# Reading a nanobody interface on a Nudix hydrolase

The target is a Nudix hydrolase domain-containing protein from Bacillota, possibly just one domain of it: MKRDFAVAVKAIIVNKDKVLLLHRSKKEMESSYINRREPWDLPGGGLRFFENCPNGLLREIEEETGIIAKIIEPFNVYDVIKSNIHLTIITYICECDTYNVYLSSEHDAFYWLTLDEVRNSNIPKWLKREFEAALKKLK

The site centers on a strand that offers backbone hydrogen bonds, together with another strand, nearby loops and part of a helix. The starting nanobody is: QVQLVESGGGLVQPGRSLRLSCAASGYSISPYIMAWYRQAPGKQRELVASITSRGSTNYADSVKGRFTISRDNGKNTVYLQMNSLKPEDTAVYYCNVEGLNYWGQGTQVTVSS

Predicted structure:
Amino acid sequence: MKRDFAVAVKAIIVNKDKVLLLHRSKKEMESSYINRREPWDLPGGGLRFFENCPNGLLREIEEETGIIAKIIEPFNVYDVIKSNIHLTIITYICECDTYNVYLSSEHDAFYWLTLDEVRNSNIPKWLKREFEAALKKLK
Amino acid sequence: QVQLVESGGGLVQPGRSLRLSCAASGYSISPYIMAWYRQAPGKQRELVASITSRGSTNYADSVKGRFTISRDNGKNTVYLQMNSLKPEDTAVYYCNVEGLNYWGQGTQVTVSS
């Protein structure tokens, strides 16, 4: 049985008092063999073989959102382990100076959320905690 | 704060049409997924239709072909055109920004002969 390893990089992008949240398109969720159920997402994606984390992250952010971001620091590391793939995900805190977002076909909506909106949302608790920590850190 | 105000409900005979409106204030709806939900007495609130920022729509099976969701970002408003209404469409209809837990008072739609 084939078993692959991969690394993905994700961004918590902060602009002033807001964080960027994405919503995955229906087509993207249907084609995903890793996660078909969770529509809420962060900018980011898989690293290419010859690509380091910062370059891969900045590439994915620009491709998915049109944002030219500044990486502040790595924030969290976690894993998604399935029968045929072990995916390690590295989350970074990033900044930008625009609210303009131009989505790729992978996403069909974006949300700039304040801390109060994060708390009063239906997004997963783990994502709320990450957004809250990032917003507080960059005050 | 985000405020959503639904209007356009009423009492109508089966087979007739209604157009619901949802006016948003306090923020622009243009980047968001907007949705209509309904709740009949004694039942759970259910999704009726949604529309993405790019205009892609999704509908509950019970309303496909009869209801049309649309948006006018310039007026910060979402619409639900309800055609060929049936008694089982009777409910309070709510609009909502998908993913956010803000609900208005809703608008009553009653379909009765």

Numbering runs sequentially along each chain, not by an antibody scheme, and every mutation is in the nanobody. Initially, CDR1 lies against target His23 and Ala109 to Tyr111, CDR2 meets target Leu103, Ser104 and Asp108, and CDR3 reaches target Tyr111, Leu113 and Asn120 to Asn122. All structures here are modelled, and effects on binding are computed from them rather than measured.

## Round 1: Ile33Ser

Ile33Ser is predicted to destabilize the complex greatly, so the starting design remains the incumbent. In CDR1, Ile33 rests against target His23 and Ala109 while its backbone hydrogen-bonds to target Tyr111. The serine variant cannot be placed reliably, perhaps because a small polar side chain supplies too little packing surface.

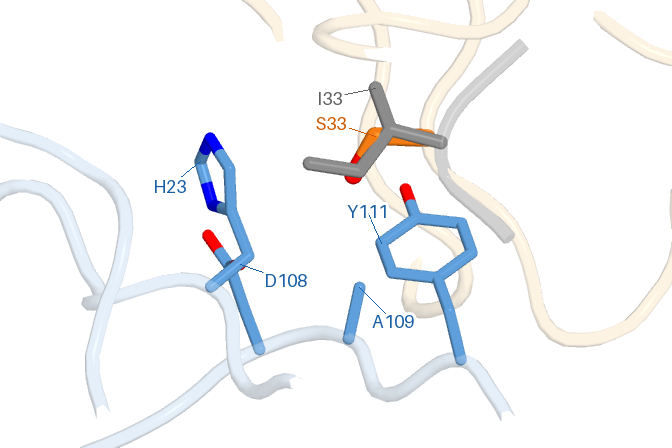
Ile33Ser, with the old side chain gray, the new one orange, and target His23, Asp108, Ala109 and Tyr111 blue. These views use one predicted model apiece and draw its polar contacts as dashes; the description keeps to bonds found in a majority of the models.

## Round 2: Ile33Val

Ile33Val scores far above the starting design and becomes the incumbent. Valine keeps the contacts with target His23 and Tyr111 but gives up Ala109. Binder Ser53 now touches that alanine, and bonds to the target Asp108 backbone through its main chain instead of its hydroxyl. Trimming one carbon may let CDR2 settle while preserving a nonpolar contact.

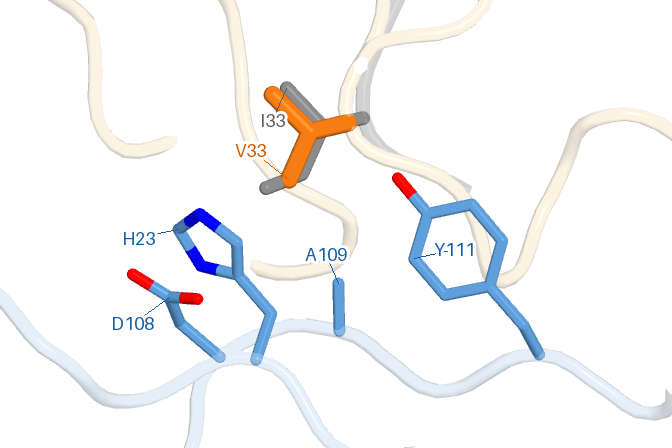
Ile33Val beside target His23, Asp108, Ala109 and Tyr111.

## Round 3: Tyr102Asn

With Tyr102Asn, predicted binding is essentially unchanged, and the tyrosine stays. This CDR3 ring only grazes target Glu117, and asparagine finds no lasting partner, although binder Asn101 gains a hydrogen bond to the target Asn120 backbone. The position looks peripheral in this design.

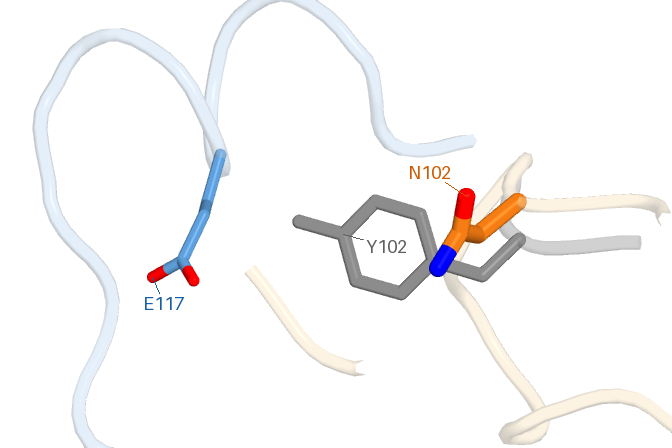
Tyr102Asn near target Glu117.

## Round 4: Arg54Tyr

Predicted affinity is much lower with Arg54Tyr, which is dropped. From CDR2, Arg54 hydrogen-bonds to the backbone of target Leu103 and Ser104 and leans on Leu103 and Asp108. No dependable pose emerges with tyrosine, whose rigid ring probably cannot replace a flexible, positively charged donor reaching toward loop carbonyls.

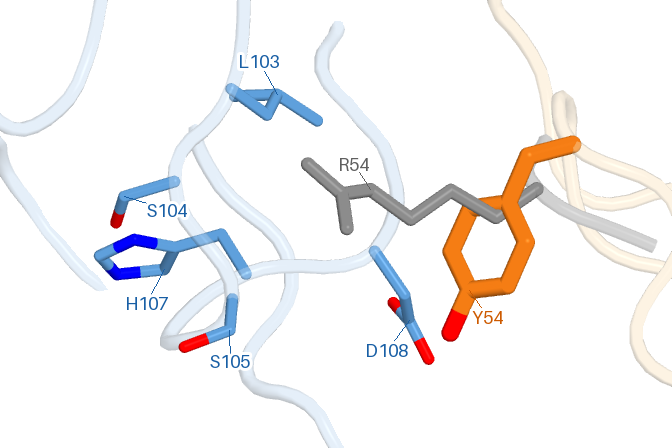
Arg54Tyr with target Leu103, Ser104, Ser105, His107 and Asp108.

## Round 5: Pro31Ser

Pro31Ser is predicted to stabilize the complex and is carried forward. Like proline, serine at this CDR1 position touches target Phe110 and pairs with it backbone to backbone. Its hydroxyl adds a hydrogen bond to that same backbone, a plausible source of the gain. Elsewhere, binder Tyr102 settles against target Glu117.

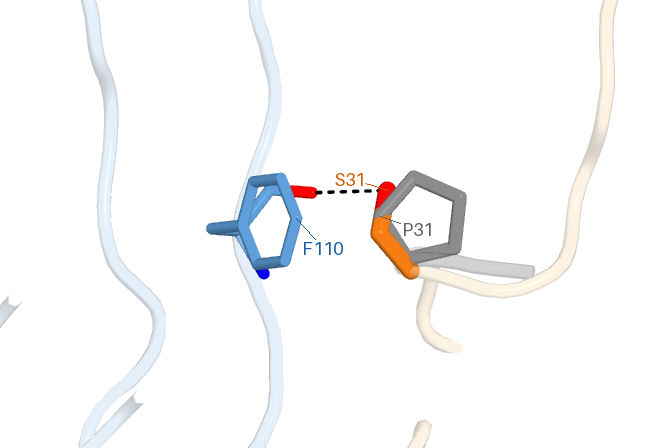
Pro31Ser next to target Phe110.

## Round 6: Val33Phe/Thr52Asn

Val33Phe/Thr52Asn scores far below the incumbent, and neither mutation is kept. Binder Val33 sits against target His23, and binder Thr52 against target Asp108, whereas the double mutant has no trustworthy placement. Phenylalanine may crowd the interface, or asparagine may pack less well than threonine; this round cannot separate the two.

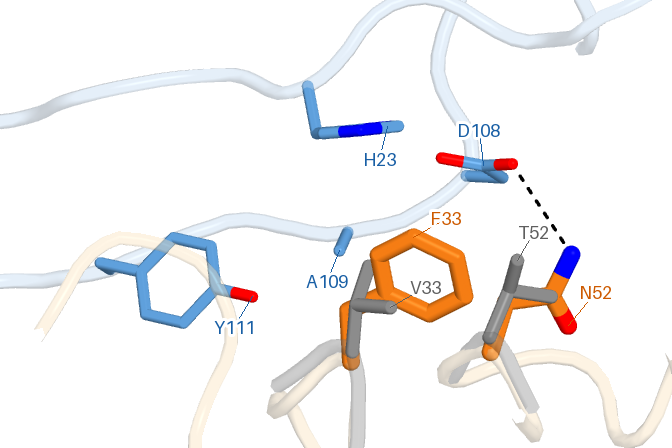
Val33Phe/Thr52Asn with target His23, Asp108, Ala109 and Tyr111.

## Round 7: Gly99Pro

Predicted binding is improved by Gly99Pro, giving a new incumbent. Glycine in CDR3 offers only a main-chain hydrogen bond with target Asn122. Proline keeps it and nestles among target Leu21, Trp40, Tyr111 and Ile123, probably filling a hydrophobic hollow while stiffening the loop.

Binder Glu98 also picks up target Trp40, and the binder's Ser53 hydroxyl regains the target Asp108 backbone. Binder Ser53, Arg54 and Leu100 lose their packing against target Ala109, Leu103 and Leu113, respectively.

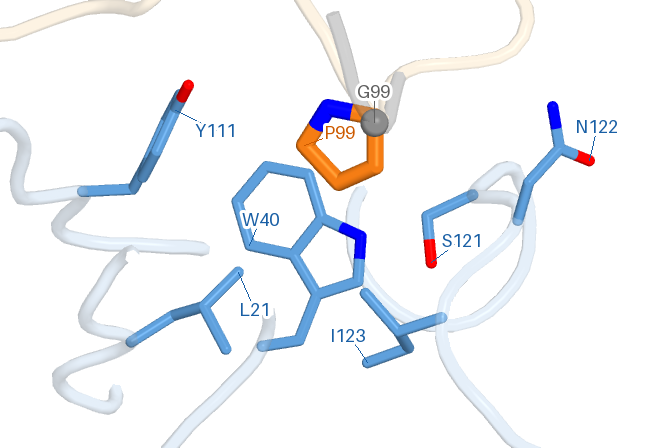
Gly99Pro among target Leu21, Trp40, Tyr111, Ser121, Asn122 and Ile123.

## Round 8: Tyr32His/Ser53Gly

Tyr32His/Ser53Gly scores about level with the incumbent and is not adopted. Histidine lies against target Tyr111, as tyrosine does. Glycine loses the hydroxyl bond to target Asp108 but retains the main-chain pairing. Binder Arg54 gains a backbone bond with target Asp108 and contact with Leu103, which may compensate.

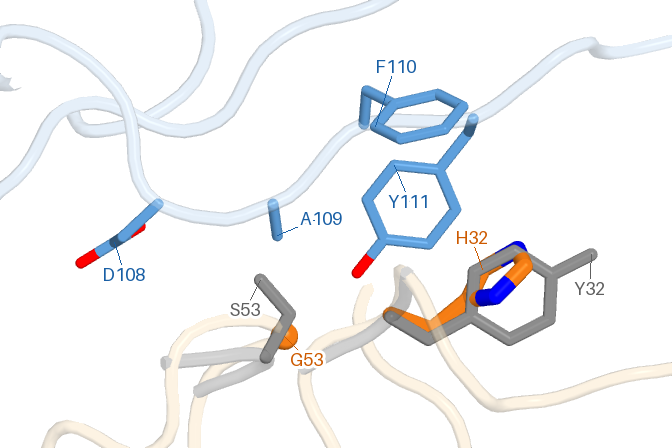
Tyr32His/Ser53Gly along target Asp108, Ala109, Phe110 and Tyr111.

## Round 9: Leu100Tyr

Leu100Tyr sharply reduces predicted binding, so leucine stays. In the incumbent, this CDR3 side chain rests on Glu117 in the target helix. The tyrosine variant yields no convincing arrangement, so a poor fit of the larger ring is only an inference.

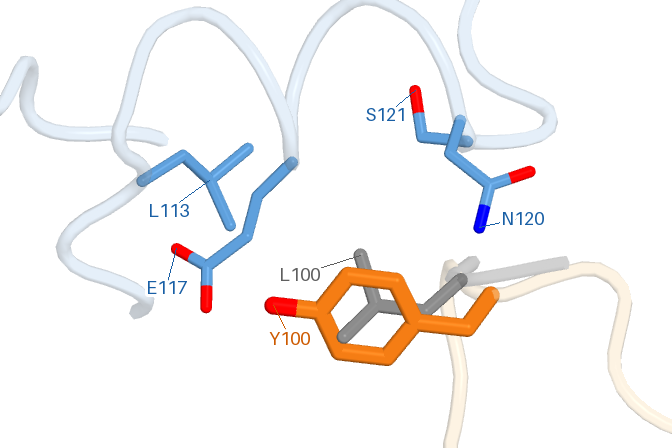
Leu100Tyr near target Leu113, Glu117, Asn120 and Ser121.

## Round 10: Ser31Thr

Ser31Thr leaves predicted affinity about where it is, and the incumbent stands. Threonine reproduces serine's packing and its main-chain and hydroxyl bonds with target Phe110. The extra methyl group seems to be tolerated without adding anything.

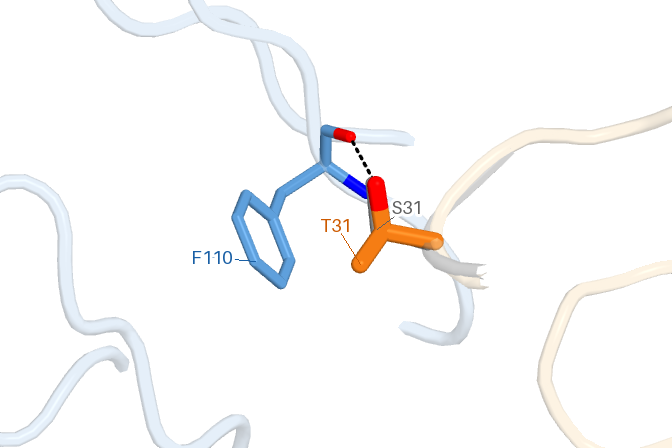
Ser31Thr beside target Phe110.

## Round 11: Ser53Asn/Asn101Leu

Ser53Asn/Asn101Leu is predicted to destabilize the complex severely and is discarded. In CDR2, asparagine loses serine's hydrogen bonds and merely brushes target Asp108 and Ala109. In CDR3, leucine keeps the backbone bond and packing with target Asn120 and extends to Ser121 and Asn122. Binder Ser31 loses its hydrogen bonds to target Phe110, though binder Val33 gains packing against target Tyr111. The grip on the strand apparently loosens, but neither mutation can be blamed alone.

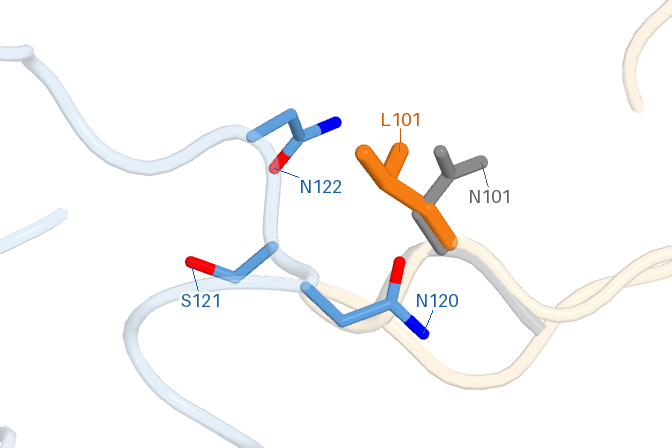
Asn101Leu with target Asn120, Ser121 and Asn122.

## Round 12: Leu100Ile

Leu100Ile scores below the incumbent and is set aside. The side chain trades target Glu117 for Leu113, and binder Asn101 swaps its main-chain pairing with target Asn120 for a side-chain bond. CDR2 gains packing against target Ala109 and Leu103 but loses its hydroxyl bond to Asp108. Branching nearer the backbone may shift CDR3 unfavorably.

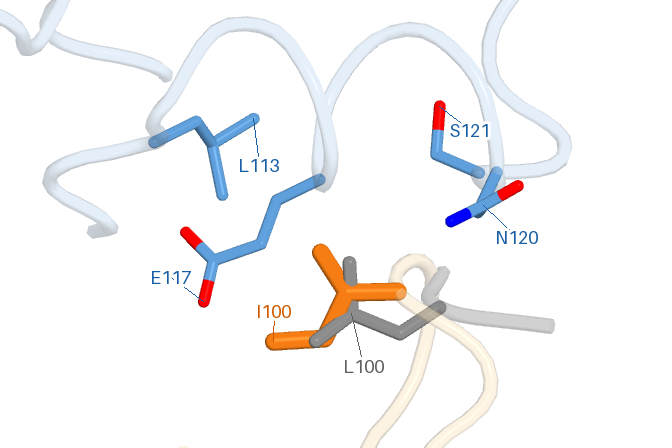
Leu100Ile near target Leu113, Glu117, Asn120 and Ser121.

## Round 13: Thr52Tyr

With Thr52Tyr, predicted affinity is far lower, and threonine is retained. This compact CDR2 residue sits against target Asp108, while the mutant's position on the target is uncertain. A bulky ring plausibly keeps the loop from approaching the strand.

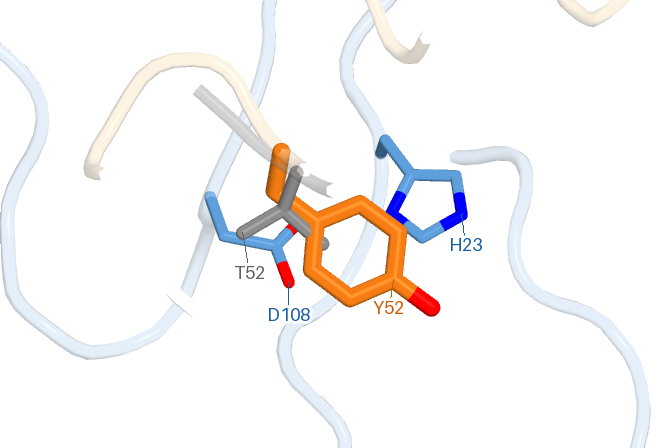
Thr52Tyr beside target His23 and Asp108.

## Round 14: Ser53Ala/Arg54Lys

Ser53Ala/Arg54Lys improves predicted binding, and both mutations enter the incumbent. Alanine gives up the hydroxyl bond, keeps the backbone pairing with target Asp108 and gains contact with Ala109. Lysine, like arginine, lies along target Asp108 and bonds to the backbone of Ser104 and His107, but it loses the bond to Leu103. A snugger fit may outweigh the lost hydrogen bonds, with the credit belonging to the pair.

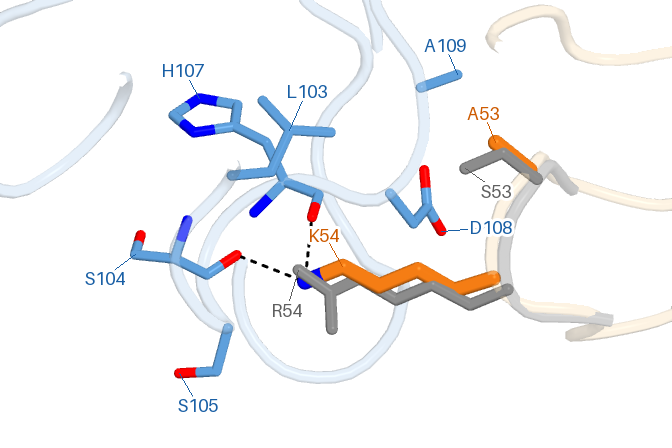
Ser53Ala/Arg54Lys with target Leu103, Ser104, Ser105, His107, Asp108 and Ala109.

## Round 15: Ser31Ile

Predicted binding is greatly reduced by Ser31Ile, so serine remains. Isoleucine cannot make serine's side-chain bond to the target Phe110 backbone, and the variant finds no reliable pose. Since similarly branched threonine is tolerated, the likelier cause is added bulk combined with the missing hydroxyl.

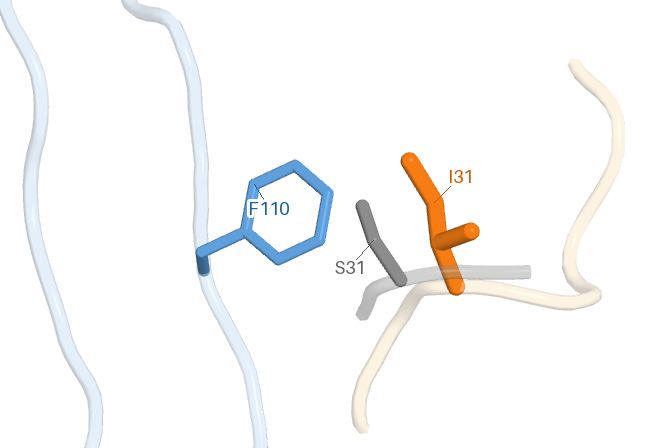
Ser31Ile next to target Phe110.

## Round 16: Pro99Ile

Pro99Ile scores far below the incumbent, which keeps its proline. Isoleucine preserves the backbone bond with target Asn122 and the packing against Tyr111, but loses Leu21, Trp40 and Ile123. Hydrogen bonding between binder Asn101 and target Asn120 also rearranges. Hydrophobicity alone seems insufficient without proline's compact ring and constrained backbone.

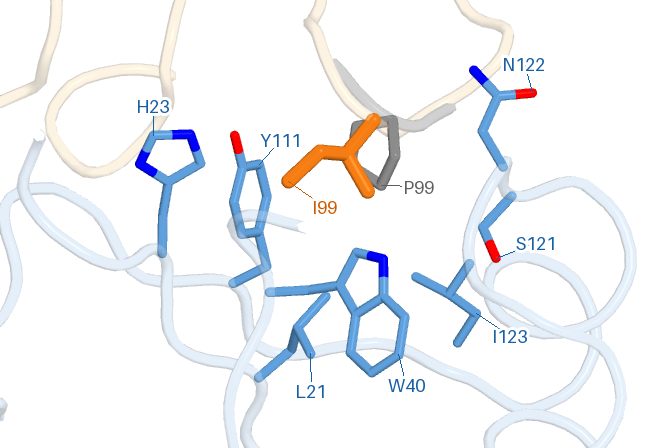
Pro99Ile among target Leu21, His23, Trp40, Tyr111, Ser121, Asn122 and Ile123.

## What the target wants from a binder

The best design carries Pro31Ser/Ile33Val/Ser53Ala/Arg54Lys/Gly99Pro, with a confidently modelled interface and far higher predicted affinity than the start. Its sequence is: QVQLVESGGGLVQPGRSLRLSCAASGYSISSYVMAWYRQAPGKQRELVASITAKGSTNYADSVKGRFTISRDNGKNTVYLQMNSLKPEDTAVYYCNVEPLNYWGQGTQVTVSS

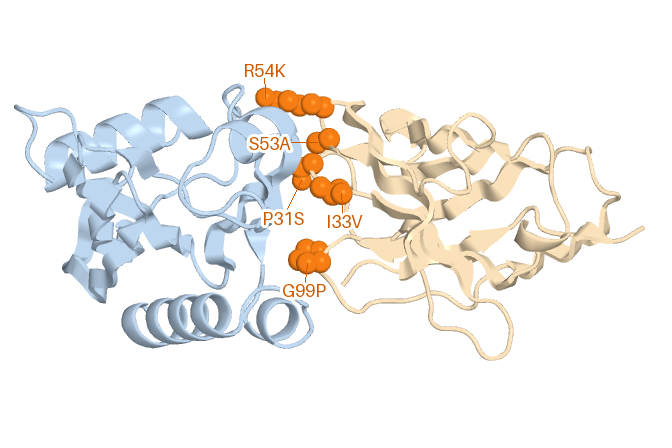
The final complex, with the target pale blue, the binder pale orange and side chains that differ from the start as orange spheres.

The predictions favor a binder that hydrogen-bonds closely along target Asp108 to Tyr111 using compact residues: serine or threonine at binder position 31, valine at 33, threonine at 52 and something small at 53. Position 54 suits a flexible, positive donor for the target's loop backbone, with lysine alongside Ala53 the best combination tried.

In CDR3, they favor proline at 99 against target Leu21, Trp40, Tyr111 and Ile123, leucine at 100, and intact backbone pairing with target Asn120 and Asn122. Binder positions 32 and 102 appear more forgiving, on limited evidence.

The changes to avoid in the binder are tyrosine at 52, 54 or 100, isoleucine at 31, 99 or 100, and serine at 33. Val33Phe/Thr52Asn and Ser53Asn/Asn101Leu are also disfavored, though only tested as pairs.